Biochemist: The target is a circadian clock KaiB family protein from an unclassified Mesorhizobium, possibly one domain of it: MTRKLRADAPVRLRLYVAGDSPAMQTALECRHMILQRLGSRIEIEVIDILEDRHAARSAGILAAPTLSDDTQSPPRRLVGYLGAPEDVLGHFDLLGIGATS

The starting binder is a nanobody, numbered sequentially along its chain: QVQLQESGGGLVQPGGSLRLSCAASGTSFLSFLMGWYRQAPGKERELVASIISPTRTNYAESVEGRFTISRDNVKNTLYLQMNSLKPEDTAMYYCRDELRGSWGQGTQVTVSS

Predicted starting complex, target first:
Amino acid sequence: MTRKLRADAPVRLRLYVAGDSPAMQTALECRHMILQRLGSRIEIEVIDILEDRHAARSAGILAAPTLSDDTQSPPRRLVGYLGAPEDVLGHFDLLGIGATS
Amino acid sequence: QVQLQESGGGLVQPGGSLRLSCAASGTSFLSFLMGWYRQAPGKERELVASIISPTRTNYAESVEGRFTISRDNVKNTLYLQMNSLKPEDTAMYYCRDELRGSWGQGTQVTVSS
Repeated sequence: MTRKLRADAPVRLRLYVAGDSPAMQTALECRHMILQRLGSRIEIEVIDILEDRHAARSAGILAAPTLSDDTQSPPRRLVGYLGAPEDVLGHFDLLGIGATS
Repeated sequence: QVQLQESGGGLVQPGGSLRLSCAASGTSFLSFLMGWYRQAPGKERELVASIISPTRTNYAESVEGRFTISRDNVKNTLYLQMNSLKPEDTAMYYCRDELRGSWGQGTQVTVSS
């Protein structure tokens, strides 16, 4: 099931991070690649759970990195390894939408 | 809340260079996660470069090898060195503090003969 993306109603994801490990850097790099591919059709807010513990607690985040669609109930999430943009896009039903740009 | 101000834009010939600066005001420090975006007329704003850690940077394919993002923590300033400029680099350039969601006001870069 592939979402239609619109610049005026972007898909909103949250990337929860903690510290500066290679896994966090890989996740942030993946975020960069996804933003490059999808442009303003997607927003990926970064939340540093070491600086904003209330946000992590309220969202029920137990591990980092976690990429989450918190607009769904229950939230749709990927936890741990976030180094393969194609796998990430597939998980969130976003494949096939950045190829024309 | 951090306030960001870009500078260094202007008119330049193809093949030329410019260095953009982005300064945080007051006592606020730039976060560890900073980026440069650009928006050409009639196009969507796009991410062109990021600093994601003290040792890792990322670039859009269209600017890789030509643009270099850097920062000076003493001056609390983010930079974008733009070399080998092309007409397609013409855009309003914005810095962003990605952790805080703060945007600068933008600086215009025009690459034209």

Structural biologist: All the structures and outcomes here are computed rather than measured, with each change judged by how a prediction model rates the interface.

Biochemist: What does Ser50Pro + Ser53Ala do to the nanobody?

Structural biologist: The modelled interface deteriorates. In the starting CDR2, Ser50 hydrogen-bonds to target His32 and Ser53 rests against target Gln25. Proline has no hydroxyl and restricts the backbone, which may matter, but the variant has no reliable placement on the target, so its contacts are unknown.

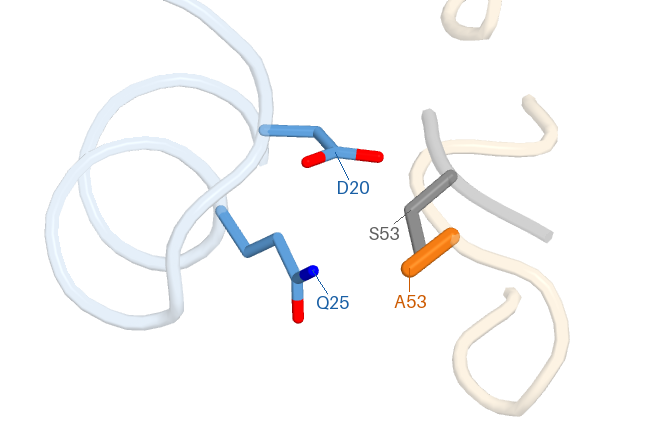
Ser53Ala near target Asp20 and Gln25, with the old side chain gray, the new one orange and target residues blue. Only one of the repeated predictions is pictured each time, with dashes for its possible hydrogen bonds; the text follows the consensus of the predictions, so the two can differ.

Biochemist: And Phe32Met + Ser50Lys?

Structural biologist: It underperforms the starting design in silico, with no dependable pose. Binder Phe32, in CDR1, only grazes target Asp48 beforehand. A long, charged lysine may be a poor substitute for the small serine beside target His32, though either change could be responsible.

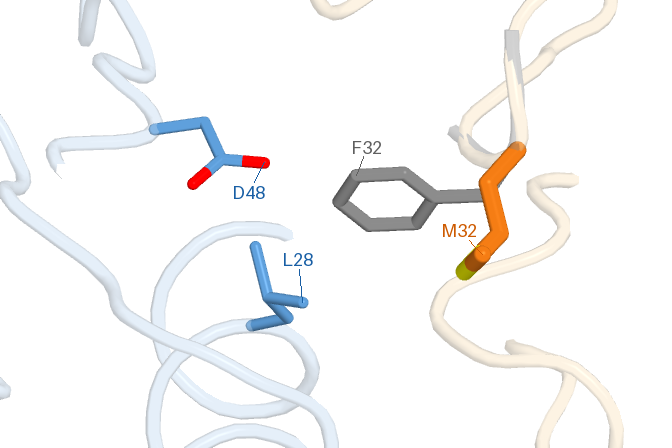
Phe32Met near target Leu28 and Asp48, overlaid on the earlier design's pose.

Biochemist: How about Phe32Leu + Asn58Asp + Tyr59Trp?

Structural biologist: This is inferior by the score, and the model cannot place it with confidence. In the starting CDR2, Asn58 lies against target His32 and Tyr59 brushes it. Aspartate could bring unwelcome negative charge near target Glu29, but two aromatic residues change as well.

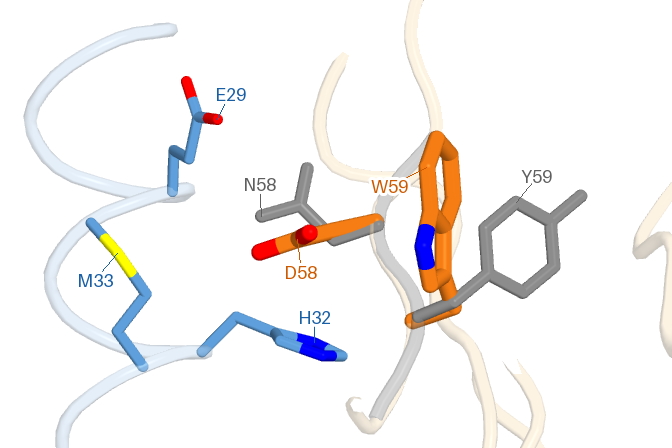
Asn58Asp + Tyr59Trp near target Glu29, His32 and Met33, overlaid on the earlier design's pose.

Biochemist: What follows from Ser53Val + Tyr59Trp + Glu98Arg?

Structural biologist: Computed binding goes down, and the pose is uncertain. Binder Glu98, in CDR3, originally forms a salt bridge with target Arg31, which also has binder Arg96 nearby. Another arginine would replace attraction with repulsion, a plausible cause alongside the two bulkier CDR2 residues.

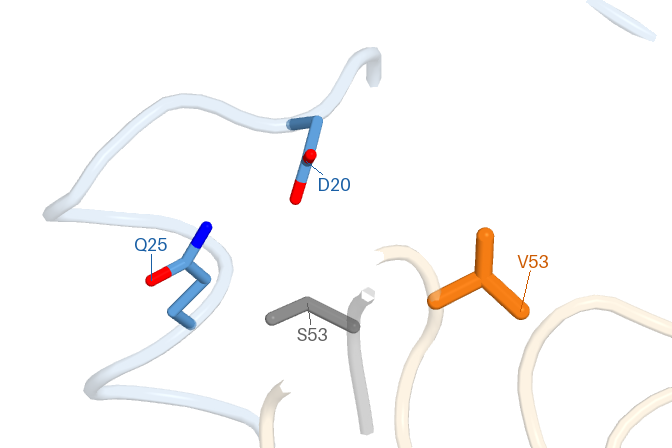
Ser53Val near target Asp20 and Gln25, overlaid on the earlier design's pose.

Biochemist: Where does Ile52His + Ser53Asp leave us?

Structural biologist: It is predicted to destabilize the complex. Binder Ile52 starts out against target Leu28 and Glu29. Polar histidine may suit the leucine less well, and the new aspartate could repel target Asp20. Without a trustworthy pose, both ideas are conjecture.

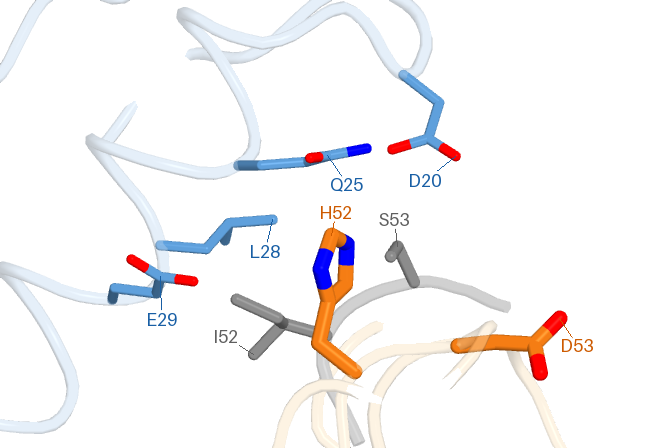
Ile52His + Ser53Asp near target Asp20, Gln25, Leu28 and Glu29.

Biochemist: What about Phe29Ile + Leu99Ile?

Structural biologist: The pair underperforms in silico and yields no convincing pose. Binder Phe29, in CDR1, has no consistent target contact to lose, while Leu99, in CDR3, lies against target Val46. Both replacements stay hydrophobic, and the contacts offer no explanation.

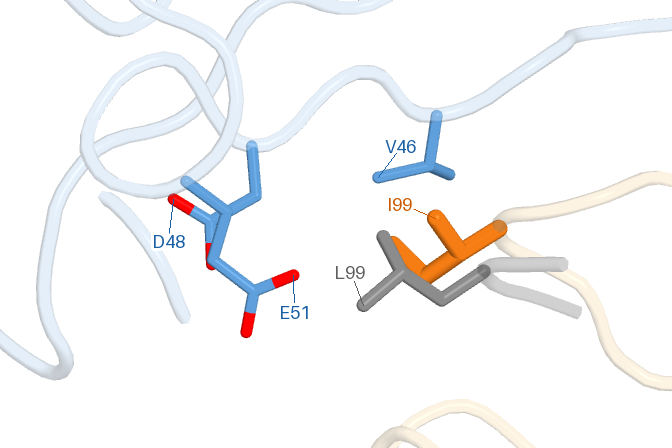
Leu99Ile near target Val46, Asp48 and Glu51.

Biochemist: And Ser53Gly + Leu99Ile?

Structural biologist: The modelled interface improves greatly, and this becomes the best design so far. Binder Ile99 keeps the contact with target Val46. Gly53 gives up serine's contact with target Gln25 and just skims Asp20. Elsewhere, binder Phe32 settles against target Gly19, Asp20 and Asp48, while binder Leu33 leaves target Leu28.

Glycine's small size and flexibility may let the loops seat differently. Ile99 also appears in the previous step, but with a different partner, so neither change can take sole credit.

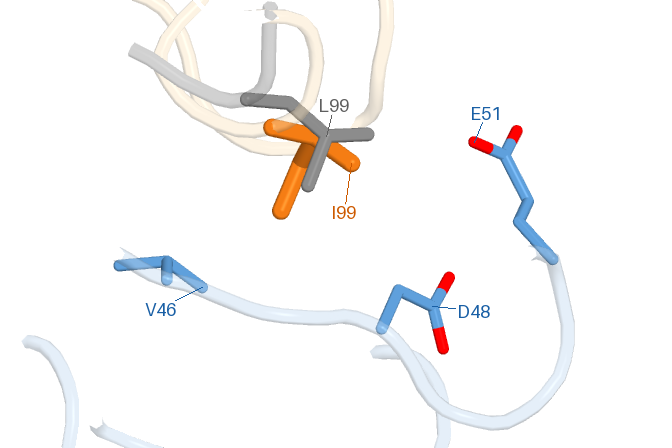
Leu99Ile beside target Val46, Asp48 and Glu51.

Biochemist: On that background, what does Ile52Val + Asn58Asp + Glu98Pro do?

Structural biologist: Computed binding goes down sharply, with no reliable pose. Binder Ile52 was covering target Gln25 and Leu28, Asn58 was against target Glu29 and His32, and Glu98 was paired with target Arg31. Valine has less reach, aspartate may repel the glutamate, and proline cannot form the salt bridge. Any of these could contribute.

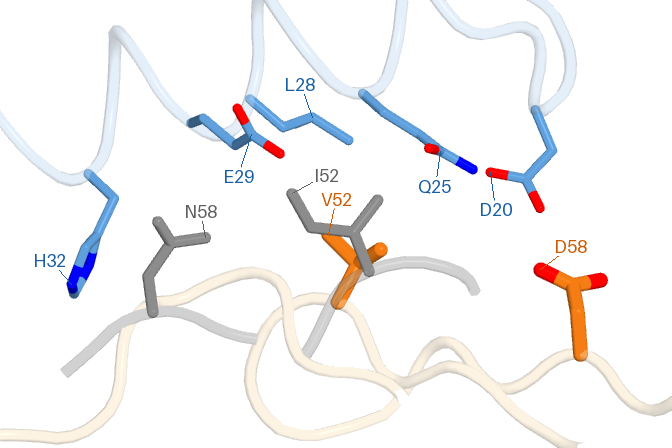
Ile52Val + Asn58Asp near target Asp20, Gln25, Leu28, Glu29 and His32.

Biochemist: How does Leu30Phe + Ser50Asp fare?

Structural biologist: It outperforms the best design so far in silico, and both changes carry forward. Binder Asp50 keeps the hydrogen bond to target His32 and now packs against it too, while the backbone of binder Tyr59 adds another hydrogen bond to that histidine. Binder position 30, in CDR1, has no lasting target contact with either side chain. A closer fit around the histidine is the likelier explanation, though an indirect effect of Phe30 remains possible.

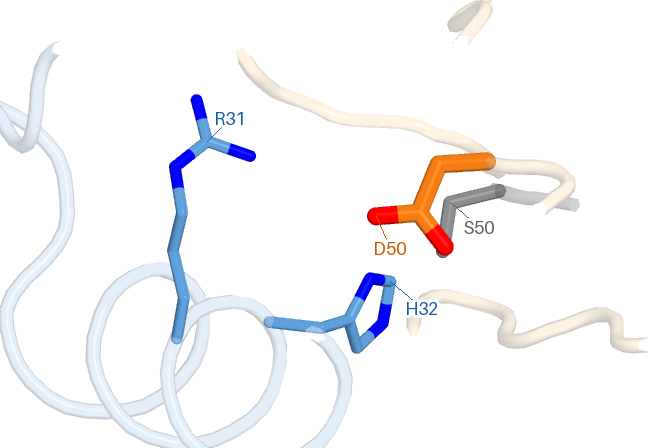
Ser50Asp beside target Arg31 and His32.

Biochemist: What happens with Ser31Arg + Asp50Thr?

Structural biologist: The modelled interface deteriorates badly. Binder Ser31, in CDR1, had no regular partner, whereas the arginine forms salt bridges with target Asp48 and Glu51. Binder Thr50 still hydrogen-bonds to target His32 but loses aspartate's packing, and binder Ile99 loses a contact with target Asp48. These losses hardly explain so large a drop, but new salt bridges evidently guarantee nothing.

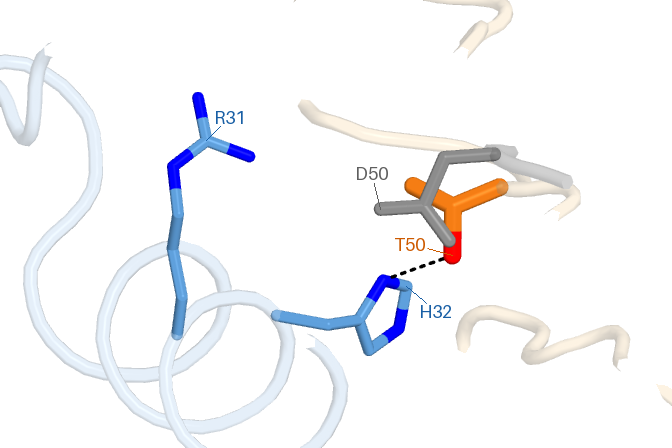
Asp50Thr beside target Arg31 and His32.

Biochemist: And Ser31Arg + Asp50Thr + Asn58Leu?

Structural biologist: That is superior by the score to the best design so far, and all three changes are kept. Binder Arg31 forms a salt bridge with target Asp48 and leans on Glu51, while Thr50 both hydrogen-bonds to and packs against target His32. Leu58 touches target Glu29 and His32, as asparagine did. Binder Leu33 regains target Leu28, and binder Arg56 loses its packing on target Gln25.

Only Asn58Leu separates this from the previous step, so it makes the difference in this background. Its nonpolar side chain may fit better against the histidine ring and the glutamate's carbon chain.

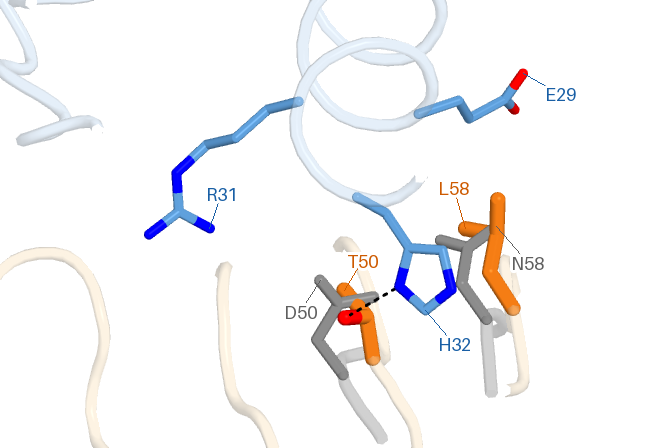
Asn58Leu + Asp50Thr beside target Glu29, Arg31 and His32.

Biochemist: What does Phe29Arg + Pro54Arg bring?

Structural biologist: Computed binding is about level, so neither is kept. These binder positions, in CDR1 and CDR2, make no persistent target contact before or after, which may be why the added charges count for little.

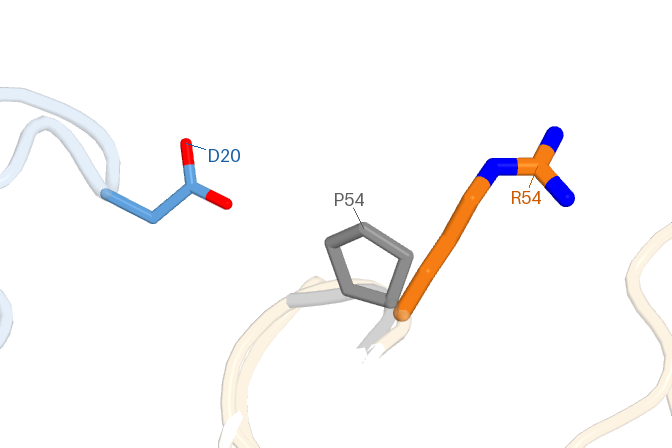
Pro54Arg with target Asp20.

Biochemist: How about Ser28Arg + Thr55Ser + Gly101Asn?

Structural biologist: The modelled interface is essentially unchanged, and the best design so far stands. In CDR1, the new Arg28 just reaches target Glu51, where serine had no stable contact. Binder positions 55, in CDR2, and 101, in CDR3, still have no steady partner.

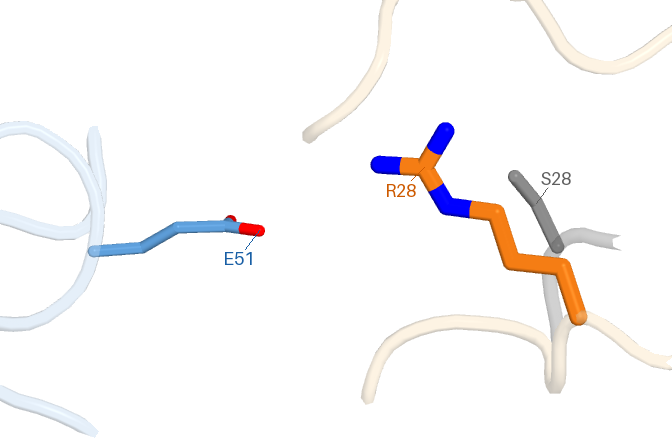
Ser28Arg near target Glu51.

Biochemist: And Ser28Arg + Gly101Asn alone?

Structural biologist: It performs about the same as the best design so far in silico and is not retained. Binder Arg28 now forms a salt bridge with target Glu51, while Asn101 makes no consistent contact. An ion pair exposed to water may simply add little. Leaving out Thr55Ser makes no evident difference to the outcome.

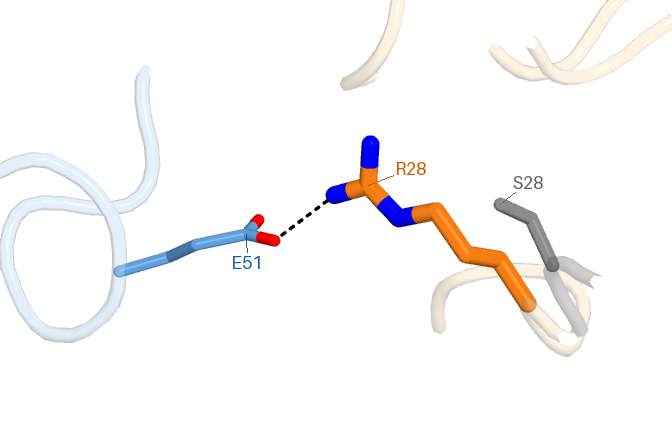
Ser28Arg beside target Glu51.

Biochemist: What comes of Ile52Met + Ile99Leu?

Structural biologist: The pair is predicted to destabilize the complex. Binder Met52 still touches target Gln25, Leu28 and Glu29, and Leu99 still touches target Val46. However, binder Phe32 loses target Leu28 and Asp48, and Thr50 loses its packing on target His32. One or both isoleucines may have a shape that helps seat the neighbouring residues.

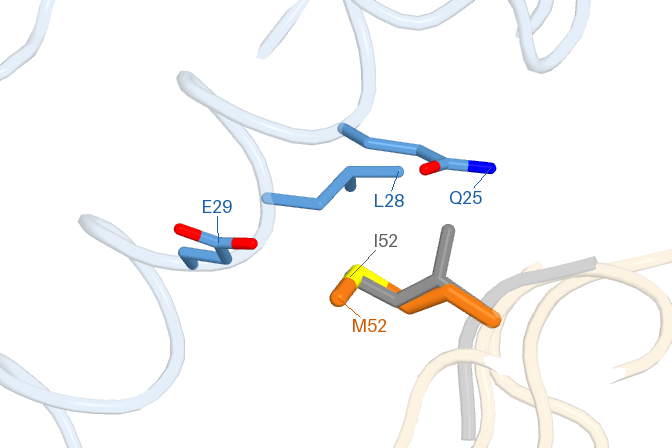
Ile52Met beside target Gln25, Leu28 and Glu29.

Biochemist: And Arg31Ser + Leu58Phe?

Structural biologist: It is inferior by the score. Serine gives up the arginine's contacts with target Asp48 and Glu51. Binder Phe58 still meets target Glu29 and His32, while binder Arg56 trades its packing on Glu29 for a hydrogen bond to target Gln25. The lost salt bridge, the larger ring or both could be responsible.

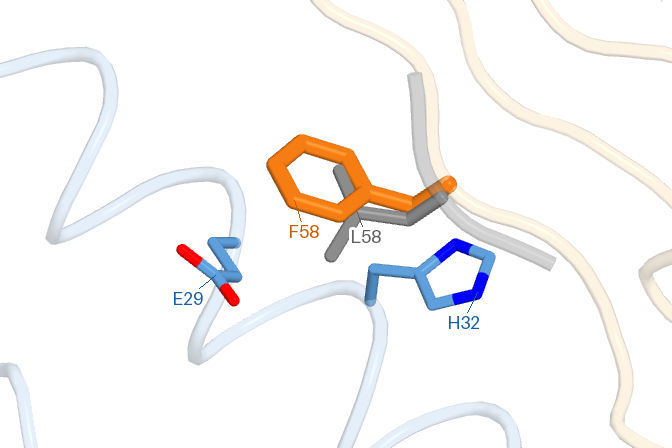
Leu58Phe beside target Glu29 and His32.

Biochemist: What does Leu58Ser + Glu98Pro do?

Structural biologist: Computed binding goes down steeply, and no dependable pose emerges. Serine offers little to replace leucine's packing on target Glu29 and His32, and proline removes the charge that paired with target Arg31. Both losses are plausible causes.

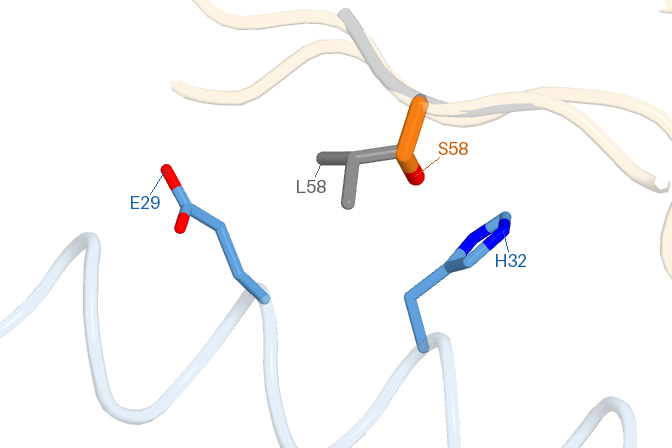
Leu58Ser near target Glu29 and His32, overlaid on the earlier design's pose.

Biochemist: Which design is best overall?

Structural biologist: The one carrying Leu30Phe + Ser31Arg + Ser50Thr + Ser53Gly + Asn58Leu + Leu99Ile relative to the start, which it far outperforms in silico, with a confidently predicted interface: QVQLQESGGGLVQPGGSLRLSCAASGTSFFRFLMGWYRQAPGKERELVATIIGPTRTLYAESVEGRFTISRDNVKNTLYLQMNSLKPEDTAMYYCRDEIRGSWGQGTQVTVSS

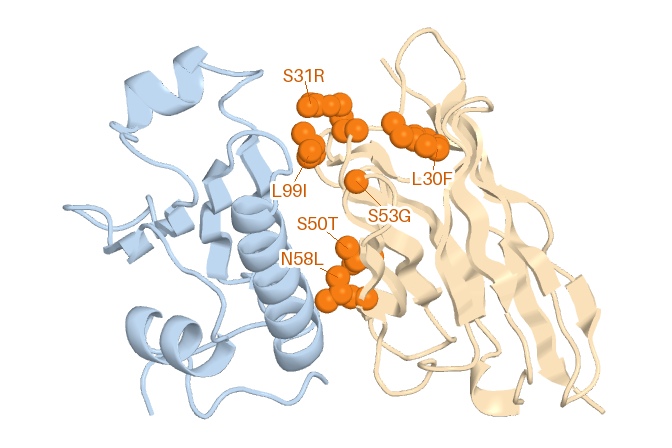
The whole final complex, with the target pale blue, the binder pale orange and side chains that differ from the start as orange spheres.

Biochemist: So what does this target want from a binder?

Structural biologist: The predictions favor close nonpolar packing across its helix and neighbouring strands. Binder Phe32 covers target Val17, Gly19, Asp20, Leu28 and Asp48, while Leu33, Ile52 and Ile99 between them cover target Leu28 and Val46. Glycine at binder position 53 may help them settle. Around target His32, the favored arrangement is a small hydrogen-bonding residue at binder position 50, leucine at 58 and a backbone hydrogen bond from Tyr59.

Complementary charges accompany this packing: binder Arg31 with target Asp48, binder Arg56 with target Glu29, and binder Glu98 with target Arg31. In the framework, Leu47 meets target His32, Leu35 and Gln36, and Glu44 meets target Ser40, though neither is varied here.

The predictions discourage replacing binder Phe32, Ile52 or Glu98, putting proline or lysine at 50, and putting aspartate at 58, although each is seen only in combination with other changes. Extra arginines at the rim bring no clear predicted gain.